A minibinder against a DUF6275 family protein

The starting design is a 75-residue minibinder with three helices and a short strand, modelled against a DUF6275 family protein from Veillonella caviae, possibly one domain of it. Every structure and every statement about binding here comes from computation, not experiment.

Target: MTNQAGLIAQVESIAKNVYISELGYAVTDVTPDNLYLVWFSKTLQNWKALVSGKNVGEYLEITHNGDKGETYIDVYLKRMNVVIKDGEDYASLEG

Starting binder: GEKEVFEQLKAIFYRILKNSPIADKMYDSQMEFHAASMANIIVDAYKNGLGEYVEPAKSNSEEDKKKIREIAAKV

Co-folded model of the target and the binder:
Amino acid sequence: MTNQAGLIAQVESIAKNVYISELGYAVTDVTPDNLYLVWFSKTLQNWKALVSGKNVGEYLEITHNGDKGETYIDVYLKRMNVVIKDGEDYASLEG
Amino acid sequence: GEKEVFEQLKAIFYRILKNSPIADKMYDSQMEFHAASMANIIVDAYKNGLGEYVEPAKSNSEEDKKKIREIAAKV
């Protein structure tokens, strides 16, 4: 369908629009020079990308299902990591 | 076998994530998850005869792309 260069441009456009329109960043925070595409894979009409940027806090997982003509954008923000060992549970922290 | 191929690919993808600027935004468990997810995508493509249509990221080194193809071809 679309070659990798065209898809990368499309991914960057999607990422830019999400950061600005949904996450409230300035246009200057999400220029092509500030965004980076860490991961991209394509098999026929299906593709996935991992994107973030120097001036943003979130990373995006962008998945295109070419069979359905749909694109999904998962927005991730590092907030908290909790470790629970085998034999413990979260509720036992009281003691 | 297929499990060995998966683990080798996962290790490559984990290293790529770990060494990128995105690593600061991910927990180690997220890097493992995405590496495993990408390894599964590659394995599934090769199992189904679609390996020639797999396009790794342009930003990956030529060495990494070569390793990925060589390892995946063993599926």

The binder lies across the target's strands. Its Phe13 and Met38 meet target Trp39, while its Ile22, Met26 and His34 gather around target Tyr59. Binder Tyr27 reaches the target loop at Lys78 to Asn81, and the binder's strand pairs with target Phe40 and Lys42. Each candidate makes one edit to the incumbent, the leading binder at that point.

1. What does Tyr53Asn do in the loop before the binder's strand? Predicted binding is stronger, and the edit is kept. Both side chains touch target Leu44, so the ring appears dispensable. Elsewhere, hydrogen bonds form from the binder's Asp24 backbone to target Lys78 and from binder Ser29 to target Asn81, though their link to the edit is unclear.

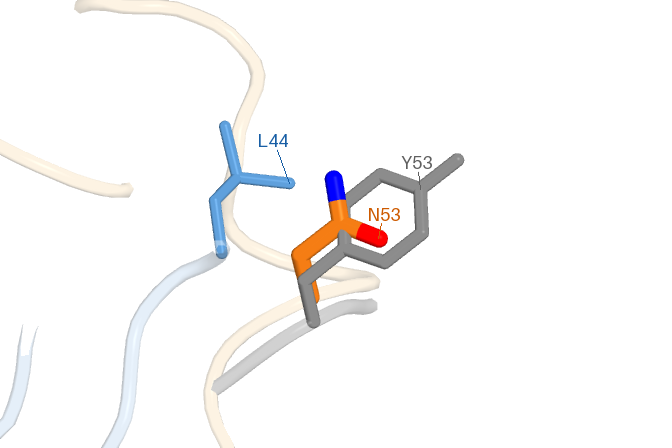
Tyr53Asn beside target Leu44, with the old side chain gray, the new one orange and target residues blue. Only one of the repeated predictions is pictured each time, with dashes for its possible hydrogen bonds; the discussion ignores those that don't recur across predictions.

2. How does Tyr27Asp fare in the loop after the second helix? It is a poorer predicted binder. Tyrosine lies against target Lys78, Met80 and Asn81 and hydrogen-bonds to that loop's backbone, whereas aspartate only grazes Lys78. A short, charged side chain probably cannot replace the ring's broad surface.

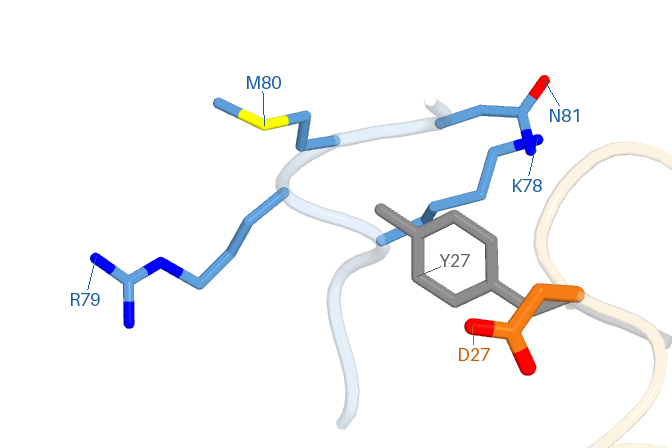
Tyr27Asp with target Lys78, Arg79, Met80 and Asn81.

3. What follows from Leu50Gln, in the loop after the third helix? The modelled interaction gets weaker. Leucine touches target Thr43 and Leu44, but glutamine keeps only Leu44, and the hydrogen bonds gained with the first candidate disappear. A polar amide seems less suited to this small, largely nonpolar patch.

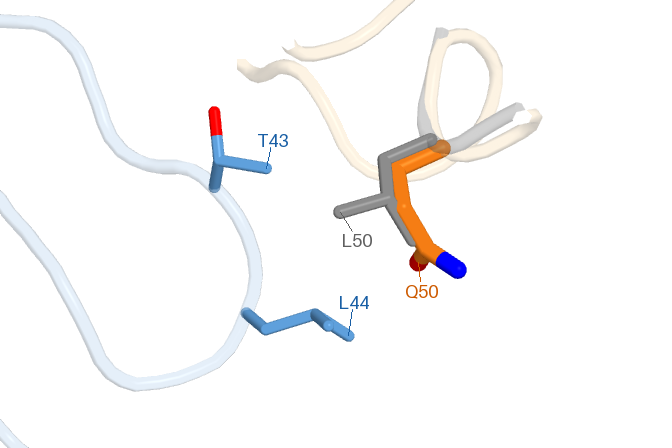
Leu50Gln with target Thr43 and Leu44.

4. What happens with Glu55Asp in the binder's strand? The edit is expected to reduce affinity. Aspartate preserves the backbone pairing with target Lys42 and touches target Gln4, but loses glutamate's packing and salt bridge with that lysine. The charge is unchanged, so the shorter reach is the likely cause.

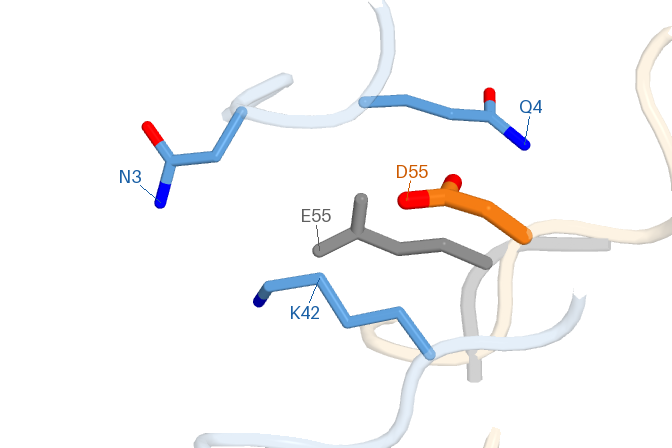
Glu55Asp with target Asn3, Gln4 and Lys42.

5. How does Ser29Gly, in the third helix, compare? Predicted binding is weaker. Serine hydrogen-bonds to target Asn81, while glycine makes no lasting contact. Binder His34 also leaves target Tyr76, although some packing appears elsewhere. The missing hydroxyl may matter, as may glycine's tendency to loosen helices.

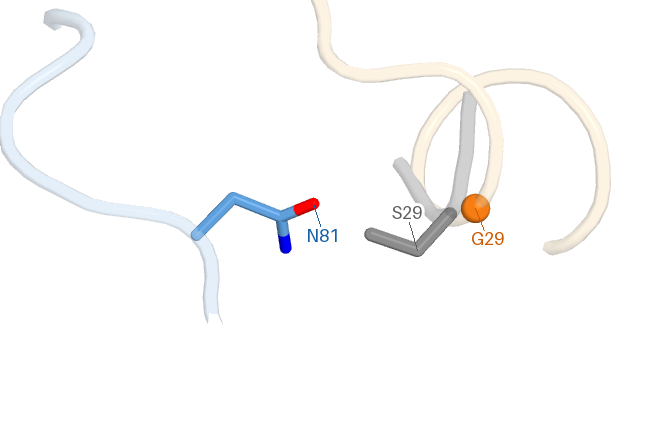
Ser29Gly beside target Asn81.

6. What is the effect of Met26Lys, just after the second helix? It is a far poorer predicted binder. Methionine rests against target Tyr59; with lysine, the complex cannot be placed reliably, so its contacts are unknown. One plausible explanation is the cost of burying a charge in a hydrophobic spot.

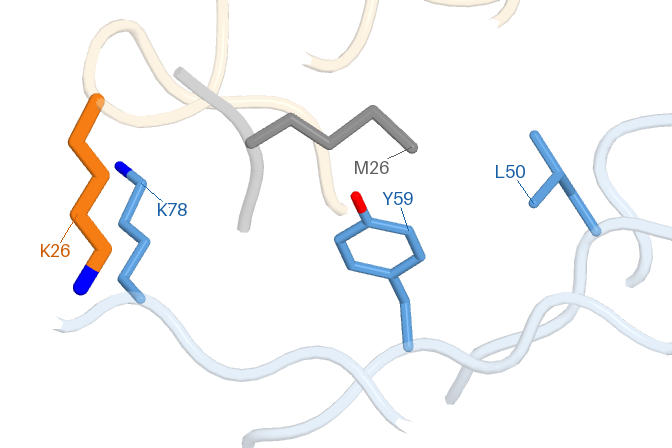
Met26Lys, laid onto the earlier design's pose, with target Leu50, Tyr59 and Lys78.

7. What about Leu50Lys? The modelled interaction gets weaker. Like glutamine, lysine holds on to target Leu44 but loses Thr43, and the same distant hydrogen bonds go. Its long carbon chain apparently does not substitute for leucine's branched, nonpolar tip.

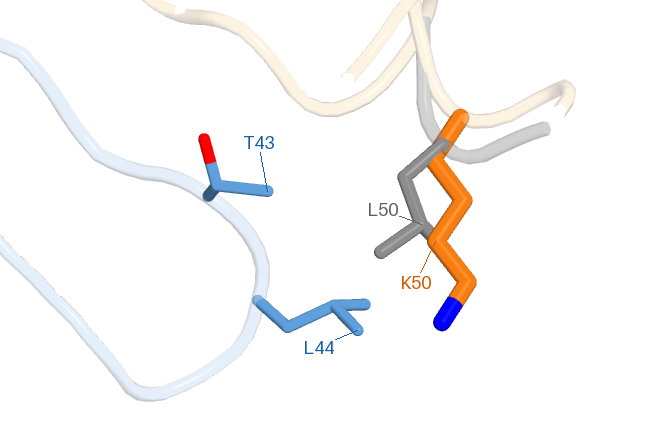
Leu50Lys with target Thr43 and Leu44.

8. How does Asp24Tyr play out in the second helix? Predicted binding is much weaker. The backbone hydrogen bond to target Lys78 survives, but binder Ser20 loses target Val38 and binder Lys25 loses its bond to target Tyr36. The bulky ring may disturb its neighbours, though these changes hardly explain so large a drop.

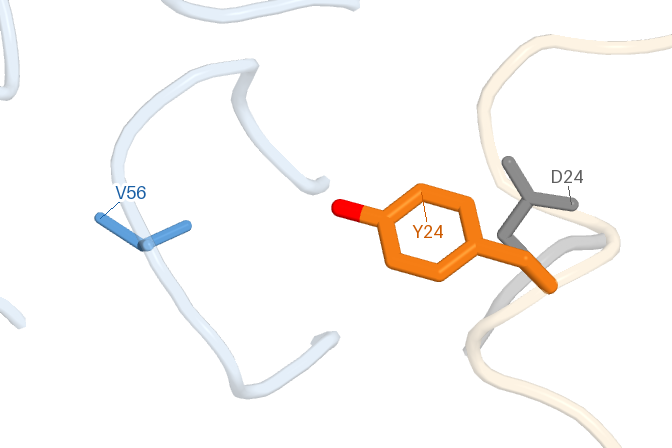
Asp24Tyr near target Val56.

9. What does Pro56Leu do in the binder's strand? It is expected to enhance affinity, and it joins Tyr53Asn in the incumbent. Both residues make the same backbone hydrogen bond to target Gln4, so contacts do not explain the gain. Leucine may simply suit a strand better than conformationally restricted proline.

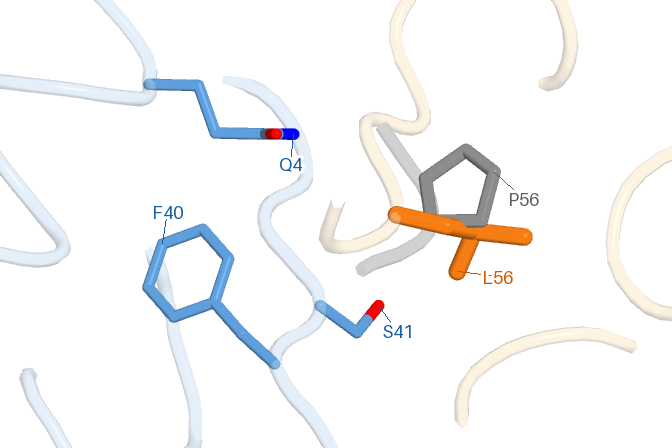
Pro56Leu with target Gln4, Phe40 and Ser41.

10. Where does Tyr27Phe leave the design? Predicted binding is about the same, and the incumbent stays. Phenylalanine lies along target Lys78 through Asn81 without tyrosine's hydrogen bonds to their backbone. Together with the aspartate result, this suggests that the ring matters more than the hydroxyl.

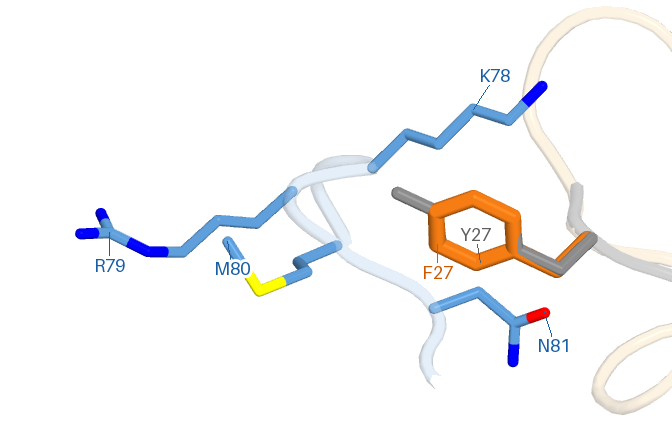
Tyr27Phe with target Lys78, Arg79, Met80 and Asn81.

11. What comes of Asp24Asn? The modelled interaction is essentially unchanged, so aspartate remains. The backbone hydrogen bond to target Lys78 persists. The negative charge appears unnecessary, and the contrast with tyrosine points to a preference for a small polar side chain.

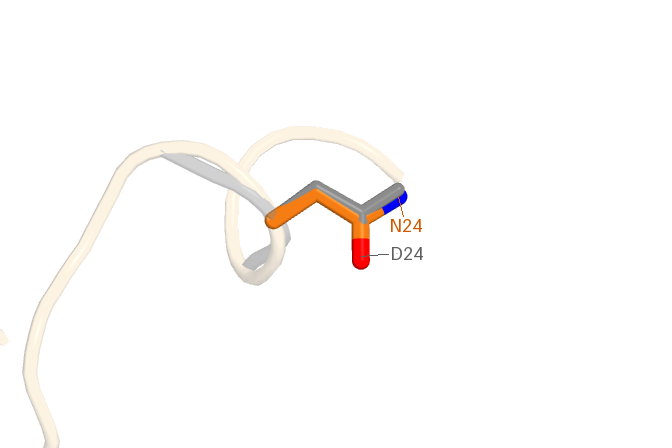
Asp24Asn, with no target residue near enough to be drawn.

12. How does His34Tyr fare in the third helix? It is a much poorer predicted binder. Histidine nestles among target Trp39, Tyr59 and Tyr76, hydrogen-bonding to Tyr59. Tyrosine keeps that bond, adds another to target Glu61 and touches target Leu50, but leaves Trp39 and Tyr76. Binder Lys25 loses its bond to target Ser52, and binder Ile41 parts from target Lys48. The larger ring probably fits this aromatic pocket badly and shifts the interface.

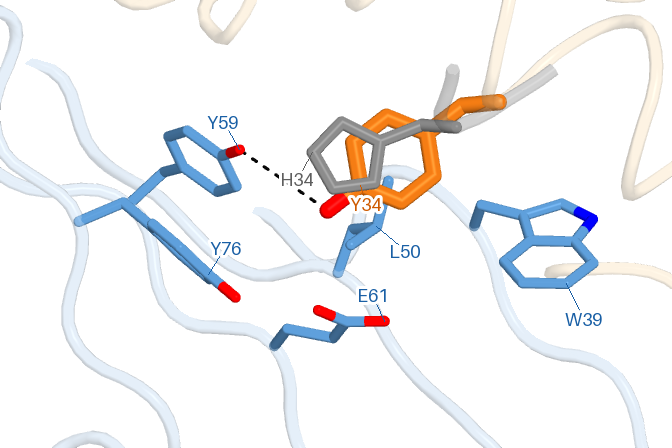
His34Tyr with target Trp39, Leu50, Tyr59, Glu61 and Tyr76.

13. What does Ile42Leu do, further along that helix? Predicted binding is weaker. Isoleucine only brushes target Ser41, and leucine only brushes target Trp39. Such marginal contacts do not account for the result, which might reflect packing within the binder.

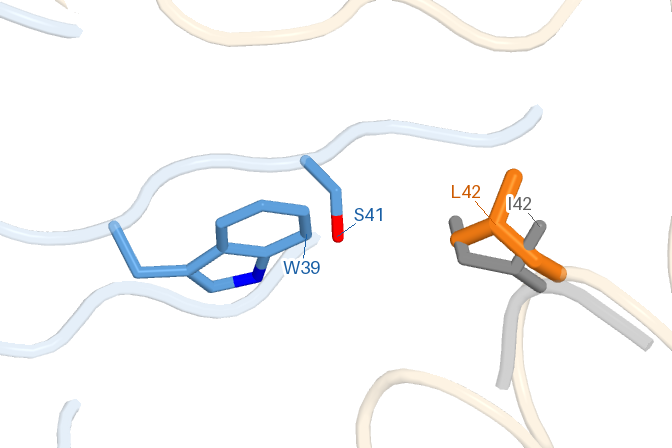
Ile42Leu with target Trp39 and Ser41.

14. What follows from Ser20Arg, just before the second helix? The edit is expected to reduce affinity. Serine sits against target Val38, whereas arginine hydrogen-bonds to that residue's backbone, and binder Asp24 loses its bond to target Lys78. A long, charged side chain may be awkward where the surfaces come close.

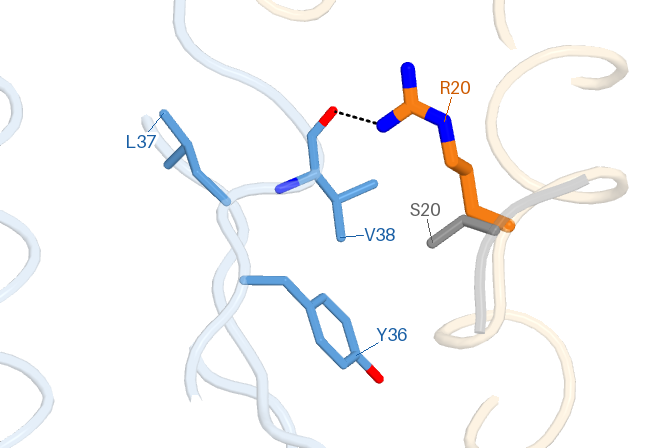
Ser20Arg with target Tyr36, Leu37 and Val38.

15. How does Leu50Pro compare? The modelled interaction gets weaker. Proline gives up both target Thr43 and Leu44, and the salt bridge from binder Glu55 to target Lys42 goes too. Every replacement tried here loses Thr43, suggesting that leucine's reach and shape count as well as its nonpolar character.

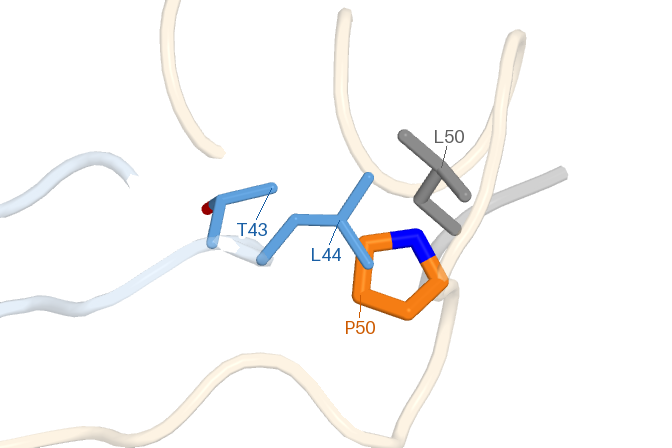
Leu50Pro with target Thr43 and Leu44.

16. What happens with Lys25Arg in the second helix? It is a poorer predicted binder. Lysine hydrogen-bonds to target Tyr36 and Ser52 and to the backbone of target Gly53 and Val56. Arginine keeps the backbone bonds and touches target Tyr59, but loses Tyr36 and Ser52. Lysine's compact charged tip probably fits this cluster of oxygens better than a flat guanidinium group.

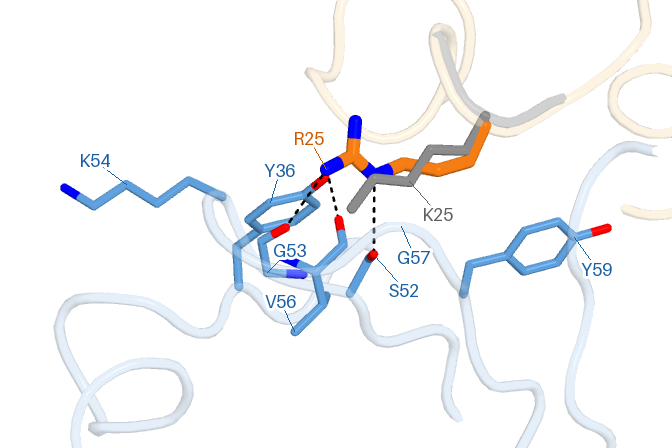
Lys25Arg with target Tyr36, Ser52, Gly53, Val56, Gly57 and Tyr59.

17. What is the effect of Lys58Phe in the binder's strand? Predicted binding is stronger, and the edit is kept. A backbone hydrogen bond to target Gln4 gives way to packing against target Trp39. Binder Leu56 also releases Gln4, and binder Lys25 loses target Tyr36, but the new aromatic contact seems to outweigh these losses.

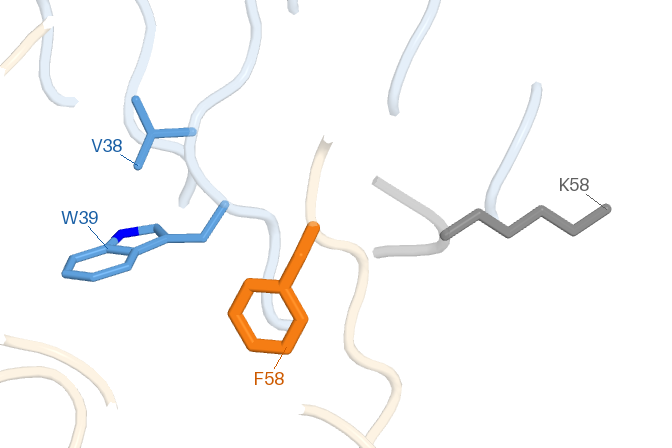
Lys58Phe with target Val38 and Trp39, the old binder laid onto the new pose.

The best design overall carries Tyr53Asn, Pro56Leu and Lys58Phe. It is a far better predicted binder than the start, and its interface is modelled with confidence.

Final binder: GEKEVFEQLKAIFYRILKNSPIADKMYDSQMEFHAASMANIIVDAYKNGLGENVELAFSNSEEDKKKIREIAAKV

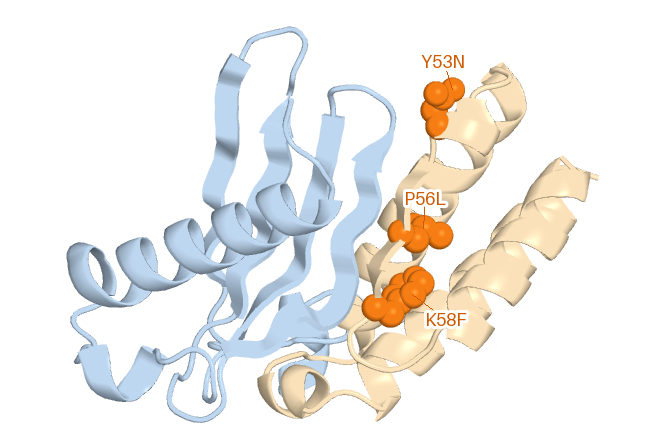
The final complex, with the target pale blue, the binder pale orange and side chains that differ from the start as orange spheres.

The predictions favor a binder that covers the target's exposed aromatic residues. Binder Phe13, Leu17, His34, Met38 and Phe58 surround target Trp39, while binder Ile22, Met26 and His34 meet target Tyr59. Among the binder positions tested, they favor nonpolar methionine at 26, compact histidine at 34, an aromatic ring at 27 for the target's Lys78 to Asn81 loop, and leucine at 50 for target Thr43 and Leu44.

The favored polar contacts depend on fit: binder Lys25 for target Ser52 and the nearby backbone, and binder Glu55 for target Lys42. Asparagine at binder position 53 and leucine at 56 are preferred around the strand pairing, with small polar residues at 20, 24 and 29 and isoleucine at 42. The predictions argue most strongly against lysine at 26 and tyrosine at 24 or 34, and they caution that even conservative swaps, such as glutamate to aspartate or lysine to arginine, can weaken the modelled interaction.